Designing a nanobody against RlmI

The target is the bacterial 23S rRNA methyltransferase RlmI.

Target sequence: MQVTLARTIEVKQAWMAKDEAVIYFGYQNHKSLFQKLLREFKEHKDFKDGYRLVTSNLPIINIKLFDEFLVWRTSNKYKR

Starting nanobody, numbered sequentially along the chain: EVQLVESGGGLVQAGGSLRLFCAASGFSVGYYIMAWLRQAPGKRREWVALIGRLGYTYYADSVKDRFTISRDNAKNTVSLQMNSLKPEDTAIYFCARLNEPGDDLWGQGTQVTVSS

The predicted pose of the binder on its target:
């Protein structure tokens, strides 16, 4: 297994702590909205595997799946 | 001031290709969900293609496998490659910044006309 390939795969499917993801996705000033989006994400049958608890106080998020979720959710805004 | 300006529209025969460009100013396109939408005469505006902050792309069924959205963060542009064009693709095409916490930002549009 190549180190470069492993790093490439890890970056594309990287997991991030919730508190880091708030900043990474630009919701630092909109934390209540982020919590709503995260609840929808973890409860959605197609995206729920992108949310995990490492400990009781450390949720982690698959950032690729969260990006997909946000795009999908935005597409539904224009279907209603 | 934030602004989106579309270009690249025109008249093309069915089966042909066009590439649309969207130049953004006042903000970085990589920090937002960017989109192309279109509006045909007498119809409601419909989304065509979306691109997420990490590059996830999503297409309307009617254009899937024919259109490709892309983003160039260095040039601060978003593009739409349109292949195998059909007369039903005739519309005004709009570039948009779609922002969940705030108002959407729209360009003025560029006309694409596909003749049979």
């Amino acid at each position: 297994m190549q180190v470069t390939l492993a790093r490439t795969i890890e970056v594309k499917q990287a997991w991030m702590a919730k508190d880091e993801a708030v900043i990474y996705f630009g919701y630092q000033n909109h934390k209540s909205l982020f919590q709503k989006l995260l609840r929808e994400f973890k409860e959605h049958k197609d995206f729920k595997d992108g949310y995990r608890l490492v400990t009781s106080n450390l949720p982690i998020i698959n950032i690729k799946l969260f990006d997909e979720f946000l795009v999908w959710r935005t597409s539904n805004k224009y279907k209603r | 001031e934030v602004q989106l300006v579309e270009s690249g529209g025109g008249l093309v025969q069915a089966g042909g290709s066009l590439r649309l460009f969207c130049a953004a100013s006042g903000f970085s396109v990589g920090y937002y969900i960017m989109a192309w939408l279109r509006q045909a005469p007498g119809k409601r505006r419909e989304w065509v293609a979306l691109i997420g902050r990490l590059g996830y792309t999503y297409y309307a069924d009617s254009v899937k496998d024919r259109f490709t959205i892309s983003r160039d963060n260095a040039k601060n542009t978003v593009s739409l490659q349109m292949n195998s064009l059909k007369p039903e693709d005739t519309a005004i095409y709009f570039c948009a910044r779609l922002n969940e916490p705030g108002d959407d930002l729209w360009g003025q549009g560029t006309q694409v006309t596909v003749s049979s």

No experiment stands behind these structures or binding outcomes; all are predictions.

We begin in the nanobody's CDR2, changing glycine 52 to tryptophan and tyrosine 56 to phenylalanine. Gly52 grazes the target's Asp67 and Val71, while Tyr56 rests on Glu68 and Val71 and bonds to Asp67 through its backbone. Judged against the starting design, the pair confers greatly diminished predicted binding. No reliable pose emerges. Tryptophan may crowd the helix, but we cannot separate the substitutions.

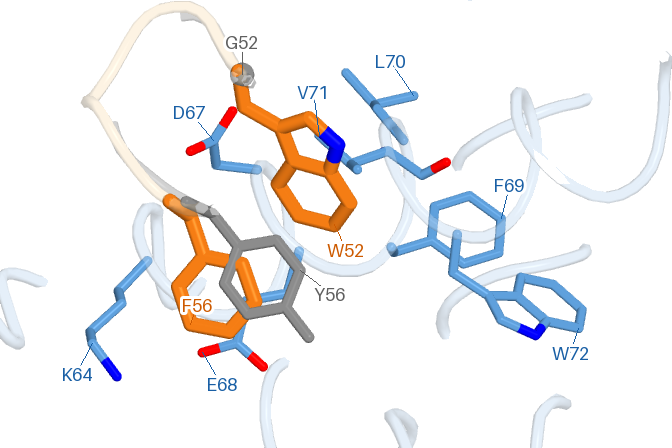
Glycine 52 to tryptophan and tyrosine 56 to phenylalanine, overlaid on the earlier pose near target Asp67, Glu68 and Val71, with old side chains gray, new ones orange and target residues blue. Only one of the repeated predictions is pictured each time, with dashes for its possible hydrogen bonds; the text follows the consensus of the predictions, so the two can differ.

In CDR3, we change glutamate 100 to glutamine. The glutamate forms a salt bridge with target Arg73. Should this be adopted, the target is expected to be held far more weakly. The pose becomes uncertain, perhaps because this design depends on that charge pair.

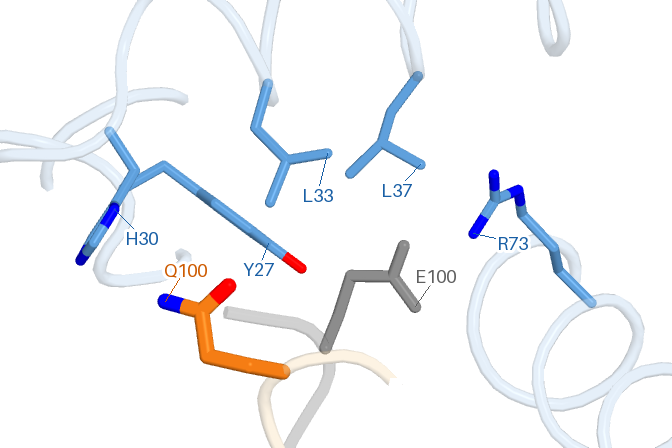
Glutamate 100 to glutamine, overlaid on the earlier pose near target Arg73.

Now take tyrosine 56 to histidine, at that contact with target Asp67, Glu68 and Val71. This variant is predicted to bind less strongly. It has no dependable pose, so the cause is unclear.

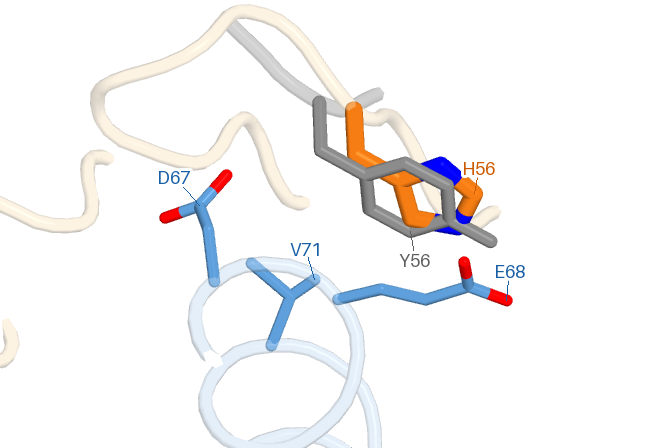
Tyrosine 56 to histidine, beside target Asp67, Glu68 and Val71.

In CDR1 we try isoleucine 33 to methionine. The isoleucine lies against target Leu70 and Val71. Put simply, the modelled binder sticks much less tightly. Its placement is uncertain; a flexible chain may fit this hydrophobic patch less well than a branched one.

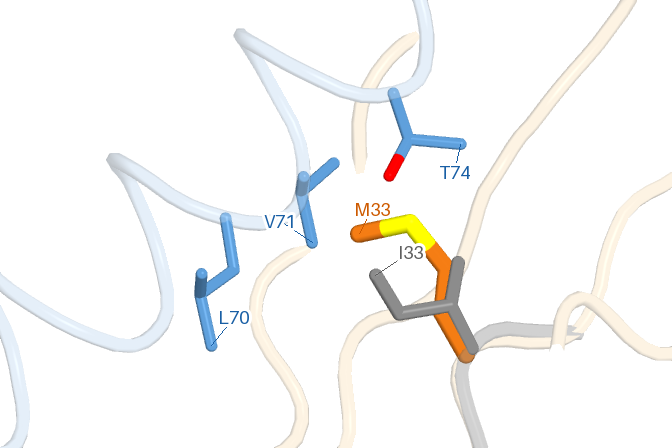
Isoleucine 33 to methionine, overlaid on the earlier pose near target Leu70 and Val71.

Next is tyrosine 56 to serine, removing the ring from target Glu68 and Val71. The predicted change in binding is an increase, and this becomes the incumbent, our best design so far. Serine keeps the backbone bond to Asp67, adds a side-chain hydrogen bond to it, and packs against Asp67 and Glu68. Elsewhere, binder Pro101 leaves target Tyr27. A small residue may let CDR2 settle closer to the helix.

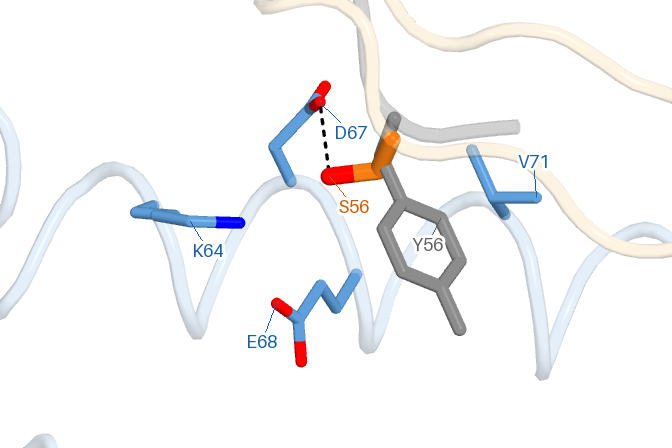
Tyrosine 56 to serine, beside target Asp67, Glu68 and Val71.

From there we change glycine 52 to asparagine and serine 56 to leucine. The glycine skims target Asp67 and Val71; the serine bonds to Asp67. Against the incumbent, the pair confers sharply diminished predicted binding. No trustworthy pose results. Both add bulk near the helix, and either could be responsible.

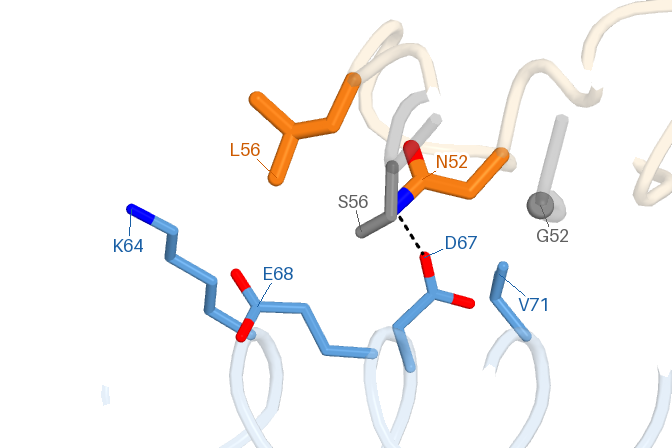
Glycine 52 to asparagine and serine 56 to leucine, near target Asp67 and Val71.

We revisit glutamate 100 to glutamine, now with Ser56 in place and the glutamate still paired with target Arg73. Should we adopt it, the predicted hold will be weaker. Glutamine hydrogen-bonds to target Thr74, and binder Arg53 loses a bond to the backbone of target Phe25. Here the new bond apparently cannot make up for that loss and the missing salt bridge.

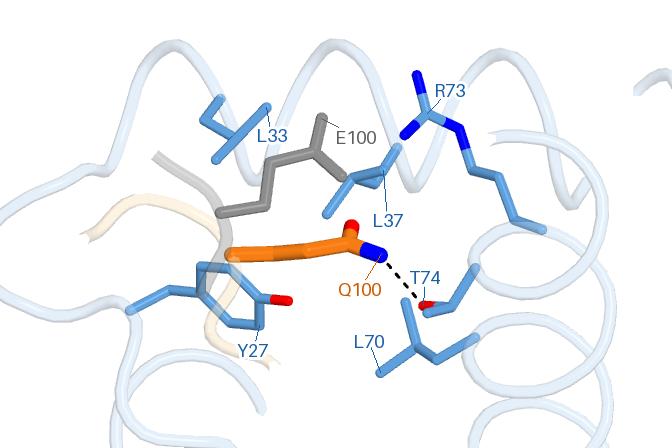
Glutamate 100 to glutamine, near target Arg73 and Thr74.

Back in CDR2, consider tyrosine 58 to leucine. The ring spans target Val71, Trp72 and Ser75. This variant is predicted to bind more strongly, and becomes the incumbent. Leucine touches only Val71, a reasonable hydrophobic partner, but the contacts do not explain the gain.

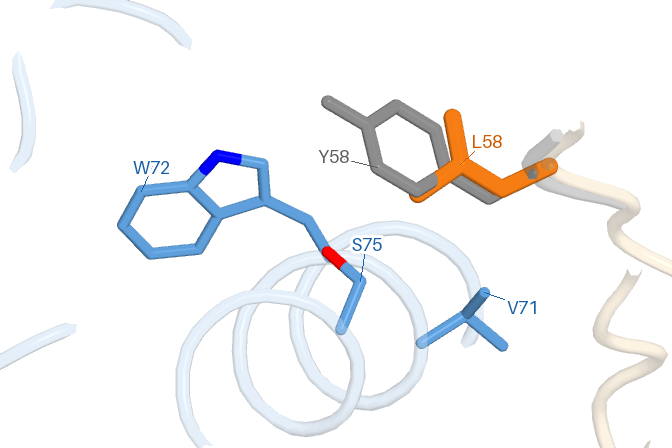
Tyrosine 58 to leucine, beside target Val71, Trp72 and Ser75.

Now we combine glutamate 100 to glutamine with proline 101 to isoleucine. The glutamate pairs with target Arg73, and the proline lies against Tyr27, His30 and Leu33. Put simply, the modelled binder sticks more tightly, so we carry both forward. Gln100 hydrogen-bonds to target Arg73 and Thr74 and packs against Tyr27, Leu37 and Arg73, while Ile101 retains Tyr27 and His30. Binder Arg53 gains packing and a hydrogen bond with target Tyr24, and binder Asn99 a backbone bond to target Lys77. Replacing the rigid proline may let the loop seat glutamine better, although isoleucine is never tested alone.

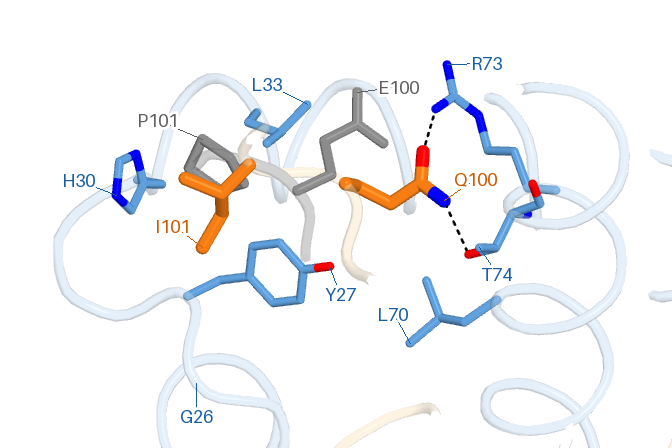
Glutamate 100 to glutamine and proline 101 to isoleucine, near target Tyr27, His30, Arg73 and Thr74.

Next come glycine 30 to serine, in CDR1, and arginine 53 to glutamine, in CDR2. Gly30 has no lasting target contact; Arg53 engages target Tyr24 and bonds through its backbone to Asp67. The predicted change is essentially none, and the incumbent stays. Ser30 remains unengaged. Gln53 trades Tyr24 for Phe25 and keeps Asp67, which also gains a backbone bond from binder Gly55. These exchanges may balance.

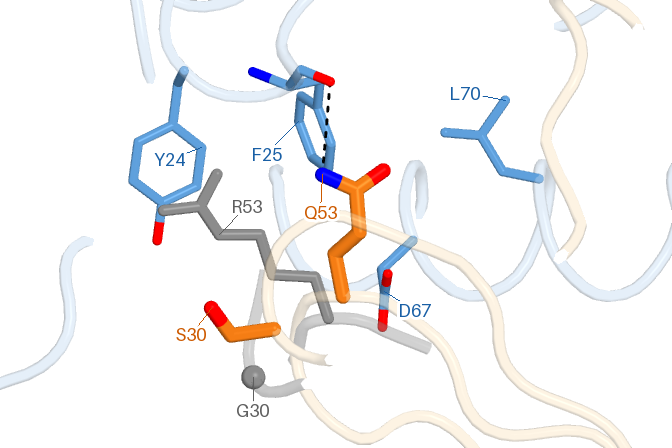
Glycine 30 to serine and arginine 53 to glutamine, with target Tyr24, Phe25 and Asp67.

We try isoleucine 33 to glycine, where the side chain now covers target Leu70, Val71 and Thr74. Judged against the incumbent, this confers greatly diminished predicted binding. Glycine makes no lasting contact. Binder Gln100 gains contact with target Leu70 but stops packing on Arg73, and binder Leu98 leaves target Tyr78. Emptying this spot probably unsettles the neighbouring packing.

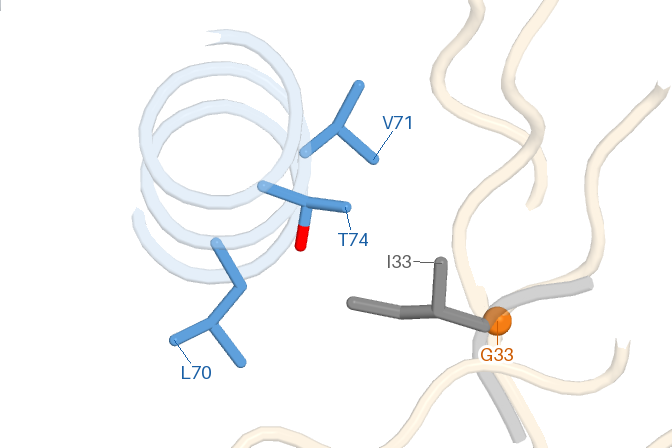
Isoleucine 33 to glycine, beside target Leu70, Val71 and Thr74.

Now we pair arginine 53 to glutamine with asparagine 99 to aspartate, in CDR3. Arg53 contacts target Tyr24 and Asp67; Asn99 bonds to Lys77 through its backbone. Should both be adopted, the target is expected to be held about equally tightly, so the incumbent remains. Gln53 keeps only Asp67, and Asp99 merely brushes Lys77, forming no salt bridge. New bonds from binder Gly55 to target Asp67 and binder Gln100 to target Leu70 may compensate.

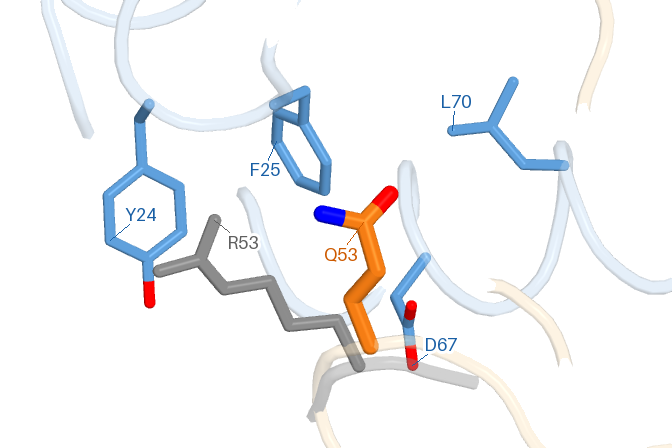
Arginine 53 to glutamine, near target Tyr24, Phe25 and Asp67.

Consider isoleucine 33 to phenylalanine with serine 56 to phenylalanine. Ile33 covers target Leu70, Val71 and Thr74; Ser56 now bonds to both Lys64 and Asp67. This variant is expected to bind far less strongly. Phe33 reaches only Leu70, and Phe56 rests on Glu68 and Val71 without serine's bonds. Either ring could be too bulky.

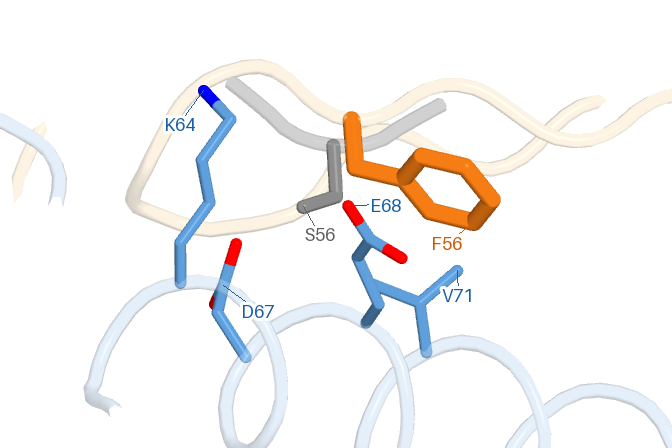
Serine 56 to phenylalanine, beside target Lys64, Asp67, Glu68 and Val71.

Here is arginine 53 to glutamine alone, at its contact with target Tyr24 and Asp67. Put simply, the modelled binder sticks much as before, and we keep arginine. Glutamine moves to target Phe25 and preserves the backbone bond to Asp67, joined again by binder Gly55. The backbone seems to matter more here than the charge.

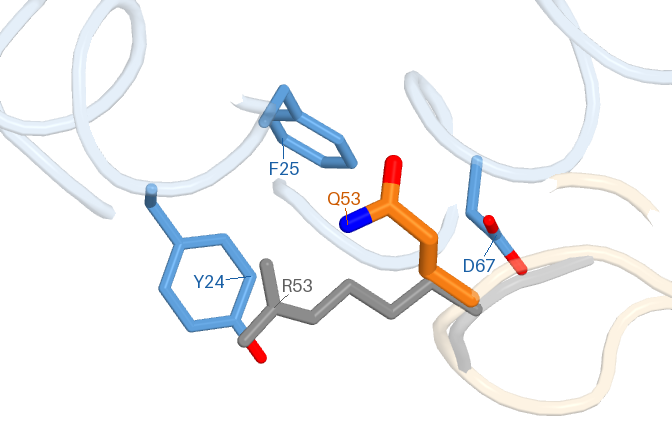
Arginine 53 to glutamine, beside target Tyr24, Phe25 and Asp67.

We then combine tyrosine 31 to aspartate with arginine 53 to glutamine. Tyr31, in CDR1, has no stable target contact, while Arg53 meets Tyr24 and Asp67. The predicted change is negligible, leaving the incumbent in place. Asp31 is equally unengaged, and Gln53 behaves as it does alone. Position 31 apparently lies outside the interface.

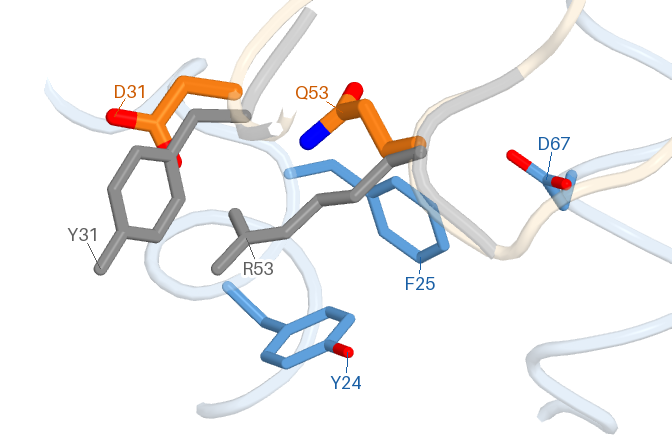
Tyrosine 31 to aspartate and arginine 53 to glutamine, with target Tyr24, Phe25 and Asp67.

Take serine 56 to alanine, removing the hydroxyl that bonds to target Lys64 and Asp67. Against the incumbent, this confers no appreciable change in predicted binding, and serine stays. Alanine keeps the backbone bond and the packing on Asp67 and Glu68, while binder Gly55 adds a bond to Asp67. Small size, more than the hydroxyl, may therefore explain serine's advantage.

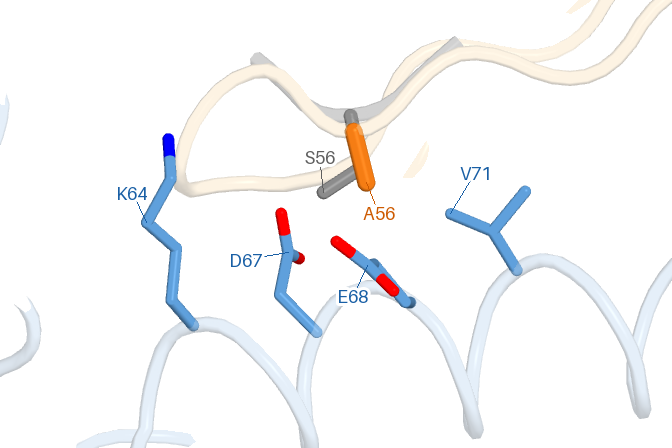
Serine 56 to alanine, beside target Lys64, Asp67 and Glu68.

We change glutamine 100 to glutamate and isoleucine 101 to leucine. Gln100 bonds to target Arg73 and Thr74; Ile101 lies against Tyr27 and His30. Should both be adopted, the target is predicted to be held more weakly, so we keep neither. Glu100 bonds to target Tyr27 and touches target Leu37 without recovering the salt bridge. Leu101 shifts to target His30 and Leu33, and binder Arg53 loses target Tyr24. The two positions seem to depend on each other.

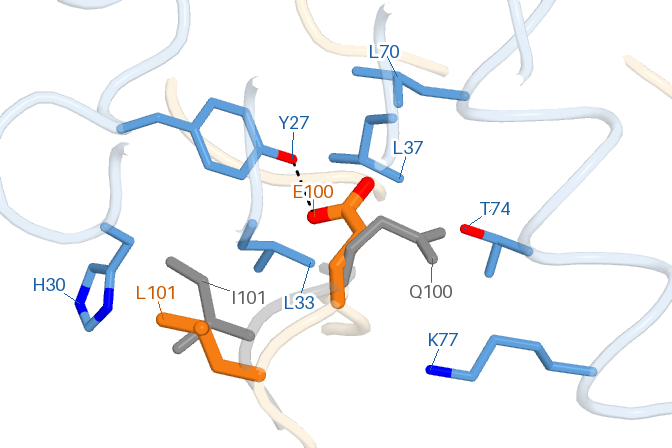
Glutamine 100 to glutamate and isoleucine 101 to leucine, near target Tyr27, His30 and Thr74.

The best design overall carries Ser56, Leu58, Gln100 and Ile101. It has a confidently modelled interface and is predicted to bind far better than the start.

Its sequence is: EVQLVESGGGLVQAGGSLRLFCAASGFSVGYYIMAWLRQAPGKRREWVALIGRLGSTLYADSVKDRFTISRDNAKNTVSLQMNSLKPEDTAIYFCARLNQIGDDLWGQGTQVTVSS

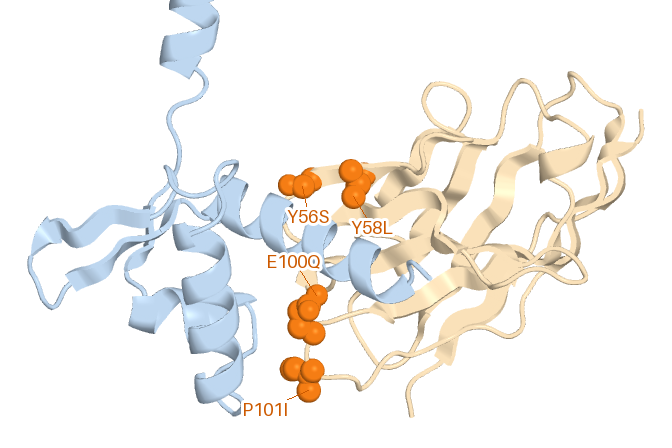
The final complex, with the target pale blue, the binder pale orange and the changed side chains as orange spheres.

So what does this target want? The predictions favor hydrophobic cover along its helix from Leu70 to Tyr78, supplied by the binder's Ile33, Leu50, Leu58 and Leu98 and framework Leu37, Trp47 and Trp106. They favor CDR2 backbone bonds to target Asp67, with a small serine or alanine at binder position 56. In CDR3 they favor Gln100 together with Ile101, reaching target Arg73, Thr74, Tyr27 and His30. Binder Asp104 pairs with target Lys77, though it is never varied. Binder positions 30, 31, 53 and 99 tolerate the substitutions tried.

The predictions argue against replacing the binder's Ile33, putting bulk at 56, or introducing Gln100 while Pro101 remains. Keeping Gly52 also looks prudent, though it is only ever changed alongside position 56.